# Shaping a minibinder against a nucleotidyltransferase domain

The target is a nucleotidyltransferase domain-containing protein from the TACK group: MDEATLVDLIKGTLEDWRKFFEDPLKYARLIKQVVCGFDPEARVILFGSAAKGLLKPSSDIDVLVVTSLAEDLHSRVKLRIKVKEALGHVTPIELHVVTPREFQEWYSRFLDVYVEV

The starting design is an 88-residue minibinder: MIKKFYAVATVMYRRKDGTNKFYTVEAEVEAKSKKEAREIAEEKVKAKFVRAEKARGMSREEAESIFKKLLARTKNPSIRIRIQEIKN

Computed backbone of the complex, before any changes:
């Protein structure tokens, strides 16, 4: 692999990541569009550093997807693949796909600042 | 006899700055039982936690100590692991 090819790969990755940090809510809404195609009652929640306005270059962008499709782990994997197809392969987005029961019983207790899309 | 499992392991950690952070790993795991698959998933999420918190400046020793405390919590569990055997 020559130096020009490596530089092009790194440049592409940095450009992909910058758009996510500039407007994380835009991409949470894109995730909502994708997941609602499979479960119209799915909820999508932006939380963590992105919701608090504390994003740094090393930060993850945390997105929670609440859907009954997560009750079957195979269906959960298929949903994650569709979301990654829409977002791209390498992103700063950490996707957490959970059932309504898991959300109510565990995750909701730890959400302090969040934006539901 | 080796079986295949799909594992999802999540740990919740409240950082000193008040941020609640969830670390999740998802992996296909080969193991003899659900118990062994759970142990493997636990080690994978520990590795993710330690790596991420070290990148934020925590020592490996402190990160491992904190994870051990999170794993030991029983009243409000900080870790959840789901294991589903893959058949066929």
């Amino acid at each position: 692999m020559d130096e020009a090819t490596l530089v092009d790969l790194i440049k592409g990755t940095l450009e992909d990541w910058r758009k996510f940090f500039e407007d994380p809510l835009k991409y949470a809404r894109l995730i909502k569009q994708v997941v609602c195609g499979f479960d119209p009652e799915a909820r999508v929640i932006l939380f963590g550093s992105a919701a608090k306005g504390l994003l740094k270059p090393s930060s993850d962008i945390d997105v929670l997807v609440v859907t009954s499709l997560a009750e079957d782990l195979h269906s959960r994997v298929k949903l994650r693949i569709k979301v990654k197809e829409a977002l791209g392969h390498v992103t700063p987005i950490e996707l957490h796909v959970v059932t309504p029961r898991e959300f109510q019983e565990w995750y909701s207790r730890f959400l302090d600042v969040y934006v539901e899309v | 006899m080796i079986k295949k499992f799909y594992a999802v392991a999540t740990v919740m950690y409240r950082r000193k700055d008040g941020t609640n952070k969830f670390y999740t790993v998802e992996a296909e795991v080969e193991a003899k039982s659900k118990k062994e698959a759970r142990e493997i998933a636990e080690e994978k999420v520990k590795a993710k936690f330690v790596r991420a918190e070290k990148a934020r400046g925590m020592s490996r020793e402190e990160a491992e100590s904190i994870f051990k405390k999170l794993l030991a919590r029983t009243k409000n569990p900080s870790i959840r692991i789901r294991i589903q055997e893959i058949k066929n």

The site includes an aromatic patch (target F47, W106, Y107 and F110), a helix bearing target L73, R76, V77 and R80, and the target acids D60, D62, E94 and E102. The binder meets it mainly with three strands. All structures and binding outcomes here are computed predictions, with no experiment behind them.

Mutations always refer to the binder. Each variant is built on and compared with the parent sequence, the best design so far, which only an improvement replaces.

## The strands and their flanking contacts

Consider K48Q/R80V, which is predicted to worsen binding. On binder helix 1, neutral glutamine gives up the salt bridge from K48 to target E94. On strand 3, valine still rests against target W106, but binder E26 loses its salt bridge to target R76. Lost charge pairing may explain the decline, though neither mutation can be singled out.

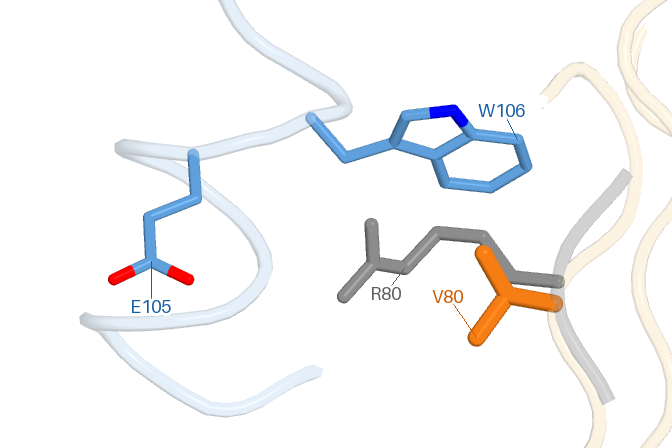
R80V beside target E105 and W106, with the old side chain gray, the new one orange and target residues blue. Here and below, any dashes link polar atoms that lie close in one sampled model; a bond that most other predictions lack is treated as absent in the text.

With T10Q/N20W, the complex is expected to form less readily. Glutamine on strand 1 preserves threonine's contact with target W106 and hydrogen bond to target Y107. Tryptophan on strand 2 still touches target F110 but lacks asparagine's hydrogen bond to its backbone. The extra bulk finds no new partners.

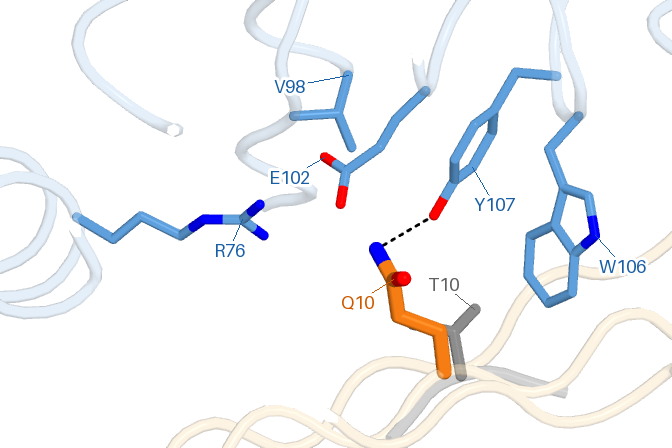
T10Q near target E102, W106 and Y107.

The R82Y variant should, by prediction, bind less tightly than its parent. This strand 3 arginine pairs with target E102, hydrogen-bonds to the backbone of target A70 and E71, and leans on target L73. Tyrosine holds no lasting contact, a loss that apparently outweighs any relief from repulsion by target R76.

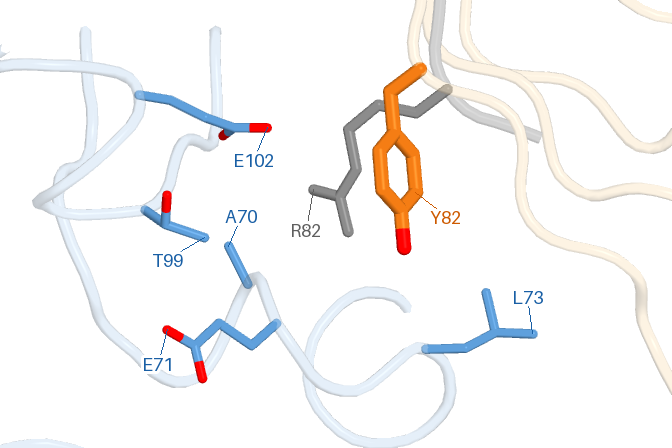
R82Y among target A70, E71, L73 and E102.

Modelling N76L/R82K shows a gain in predicted binding. In a binder loop, N76 only grazes target R109, whereas leucine lies against both R109 and F110, a natural match for a nonpolar side chain. Lysine keeps the links to target E102 and A70 but drops E71 and L73, and binder I86 now meets L73. Both mutations enter the parent sequence.

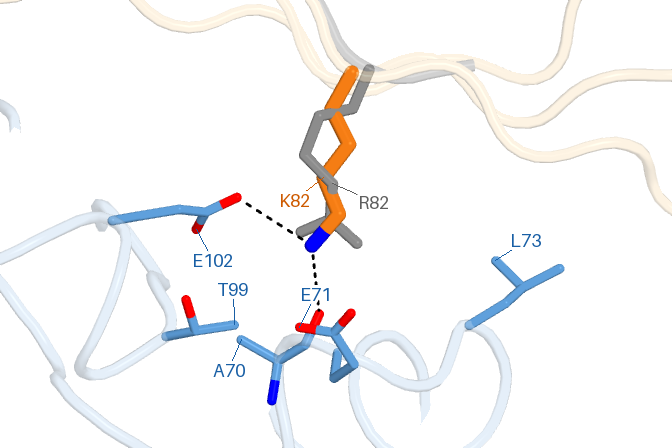
R82K among target A70, E71, L73 and E102.

## The rim of the interface

All told, S78A is predicted to bind about as well as the parent. Serine and alanine alike merely brush target W106 from this loop position, so the hydroxyl seems to contribute little.

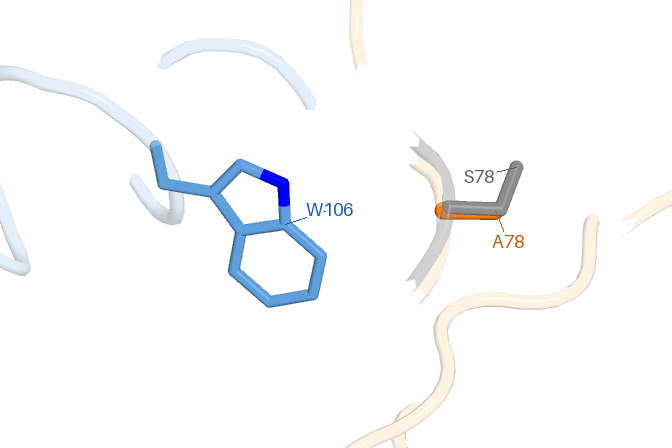
S78A beside target W106.

For S65A/S78A, computed binding holds steady. Position 65, on binder helix 2, has no persistent target partner before or after, and position 78 again just skims target W106. Neither alanine is kept.

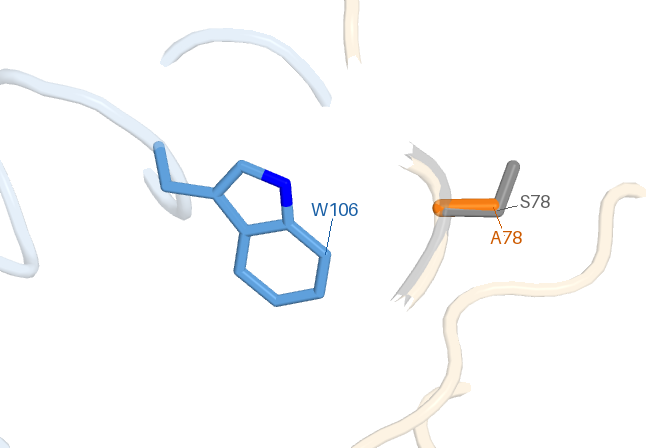
S78A, from the double mutant, beside target W106.

## The sheet across the aromatic patch and target helix

Consider F22Y/E26Y, which lowers predicted binding. On strand 2, F22 touches all four rings of the target's aromatic patch, while tyrosine retains only F47 and Y107, perhaps because its hydroxyl fits poorly. Further along, Y26 lies against target R76 and R80 and hydrogen-bonds to the backbone of target L95 and V97, but forfeits glutamate's salt bridges to those arginines. Either mutation could be responsible.

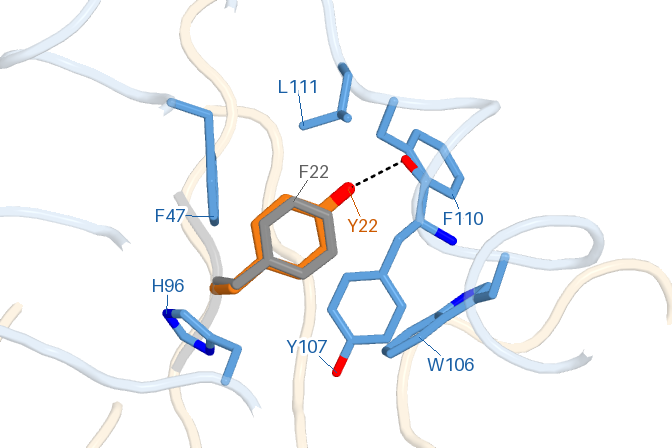
F22Y among target F47, W106, Y107 and F110.

With V8M/I86L, the complex is predicted to form far less readily. Methionine on strand 1 contacts target R76 just as valine does. Leucine at loop position 86 loses isoleucine's contact with target L73, and binder E26 no longer rests on target R80. These modest changes do not fully explain so large a drop.

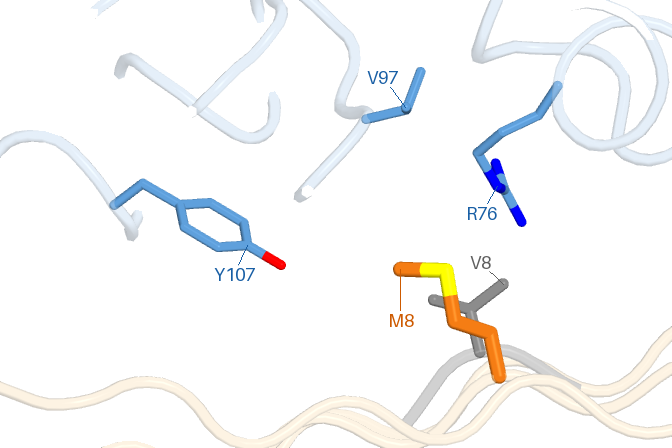
V8M near target R76, V97 and Y107.

The F22L variant is expected to bind about as tightly as the parent. Leucine keeps target F47 and Y107, loses W106 and F110, and adds H96, while binder M12 gains contact with target Y107. A nonpolar side chain thus seems sufficient here, even without a ring. The parent keeps F22.

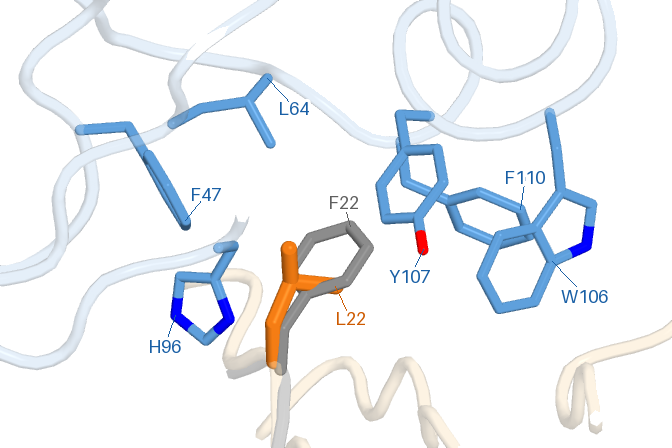
F22L among target F47, H96, W106, Y107 and F110.

Evaluated on its own, R80L hurts predicted binding. Leucine still lies on target W106 and also touches E102, but across the sheet binder V8 and E26 lose their contacts with target R76. The binder may sit differently, and a nonpolar group probably suits the acidic E102 less than arginine does.

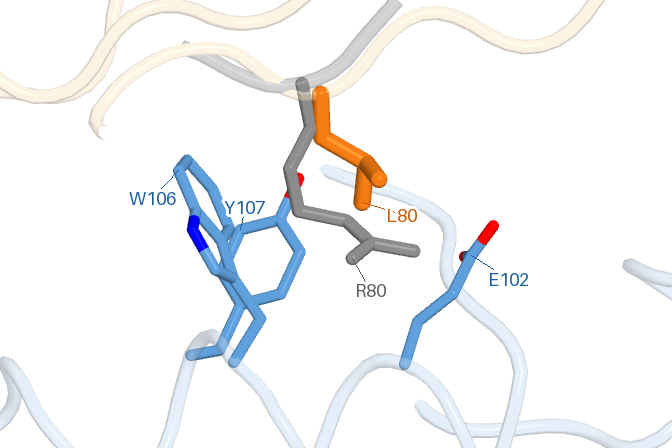
R80L beside target E102, W106 and Y107.

Overall, Y6Q leaves modelled binding about the same. Glutamine on strand 1 retains tyrosine's contact with target L73 but not V77. Binder V8 and K82 pick up L73, and binder Q84 hydrogen-bonds to target D72, possibly compensating. The salt bridge from binder E26 to target R76 disappears here too, so its loss need not be costly.

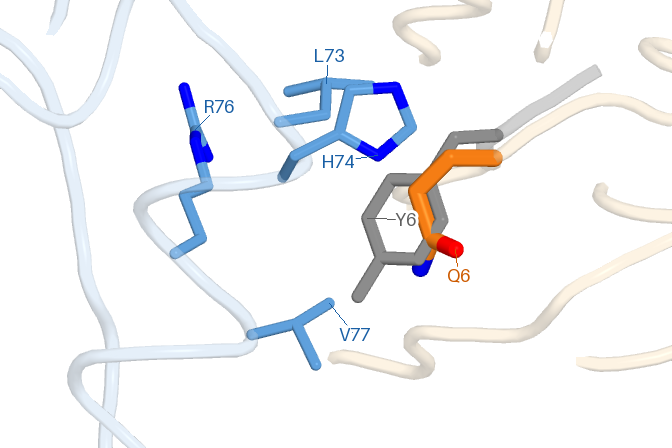
Y6Q near target L73, H74, R76 and V77.

For F22N/K82H, predicted binding deteriorates sharply. The binder cannot be placed reliably on the target, so no new contacts can be read. Plausibly, polar asparagine fills the aromatic patch poorly, while the shorter, mostly neutral histidine cannot replace lysine's salt bridge to target E102.

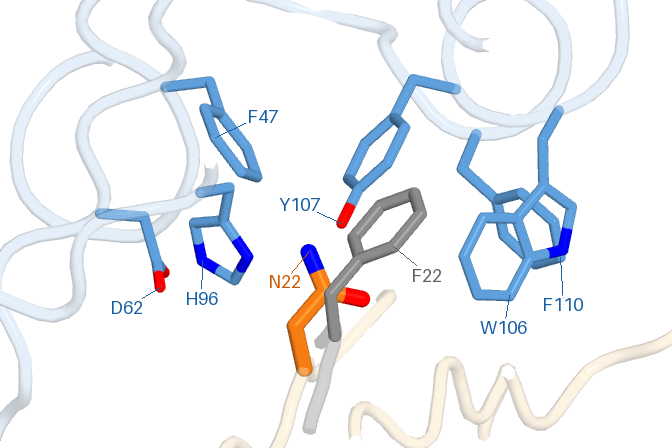
F22N with target F47, W106, Y107 and F110.

## Around the target's acids and W106

Consider K21R, which weakens predicted binding despite conserving charge. Lysine on strand 2 bridges target D60 and D62, whereas arginine pairs only with D62, and binder N20 loses its packing against target F110. The compact ammonium group may fit between the acids better than a broad guanidinium.

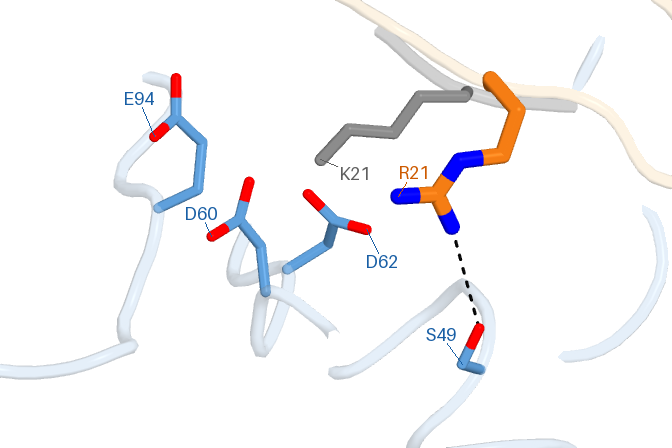
K21R near target S49, D60, D62 and E94.

With R80P, the modelled complex forms far less readily. Proline still touches target W106, but binder V8 and E26 disengage from target R76, and binder K82 loses its hydrogen bond to target A70. New contacts with target L73 and H74 do not make up for this. Lacking a backbone NH, proline probably distorts strand 3.

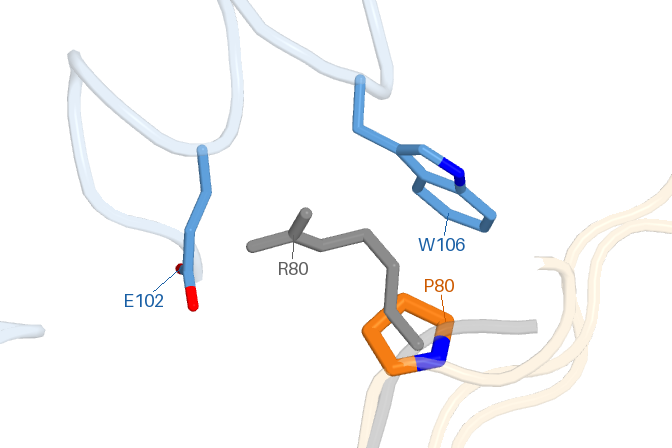
R80P beside target E102 and W106.

The M12A variant is predicted to bind more tightly and becomes the parent sequence. Alanine on strand 1 still meets target W106 and F110, and its neighbors find new partners. Binder T19 reaches target G48, binder N20 trades packing on target F110 for a hydrogen bond to D112, and binder F22 exchanges target W106 for L64. Trimming methionine may let strand 2 settle more snugly.

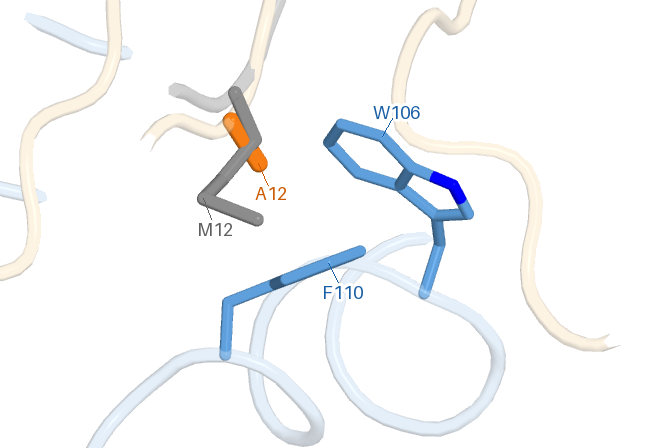
M12A beside target W106 and F110.

Modelling E42L/K82R shows neither help nor harm to binding, and the pair is not kept. Position 42, on binder helix 1, has no stable target contact with either side chain. Arginine keeps the salt bridge to target E102 and restores hydrogen bonds to the backbone of target A70 and E71, showing that extra contacts need not improve a prediction.

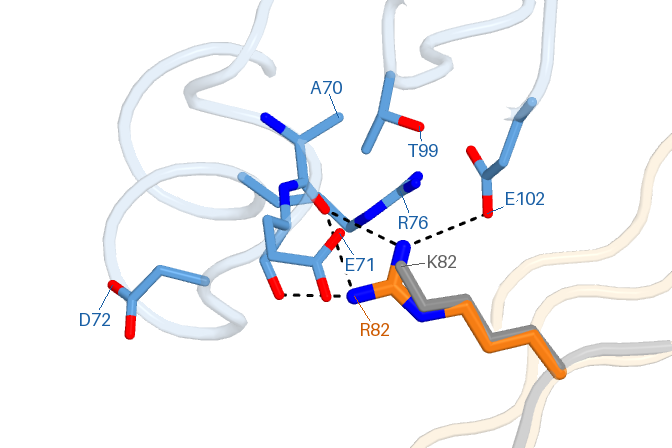
K82R among target A70, E71, R76 and E102.

## The whole interface

The best design carries M12A/N76L/R82K and is predicted to bind far better than the start, with a confidently modelled interface: MIKKFYAVATVAYRRKDGTNKFYTVEAEVEAKSKKEAREIAEEKVKAKFVRAEKARGMSREEAESIFKKLLARTKLPSIRIKIQEIKN

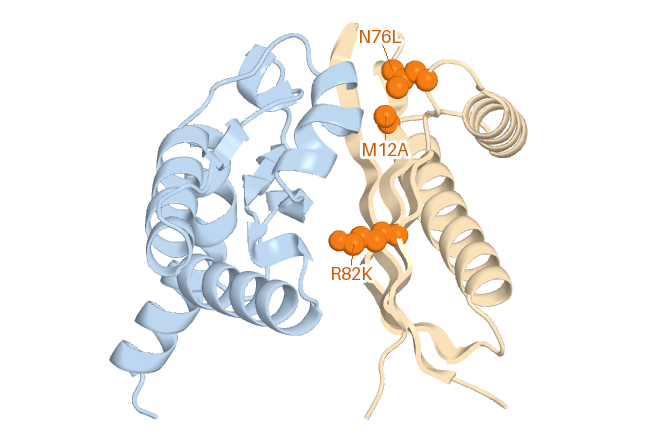
The final complex, with the target pale blue, the binder pale orange and side chains that differ from the start as orange spheres.

The predictions favor nonpolar side chains that fit the target's aromatic patch: phenylalanine or leucine at binder position 22, and small alanine at 12. Binder L76 covers the patch's edge, although its contribution is never isolated. Binder Y6 and I86 rest on target L73, and binder T10, N20 and T24 supply hydrogen bonds.

Around this core, the favored design matches charges. Binder K21 pairs with target D60 and D62, binder E26 with target R76 and R80, and binder K48 with target E94. Binder R80 and either lysine or arginine at 82 face target E102.

The predictions argue against arginine at binder position 21, leucine and especially proline at 80, and tyrosine at 82. They also disfavor K48Q/R80V, T10Q/N20W and F22Y/E26Y, and more strongly V8M/I86L and F22N/K82H, though these warnings apply only to the pairs.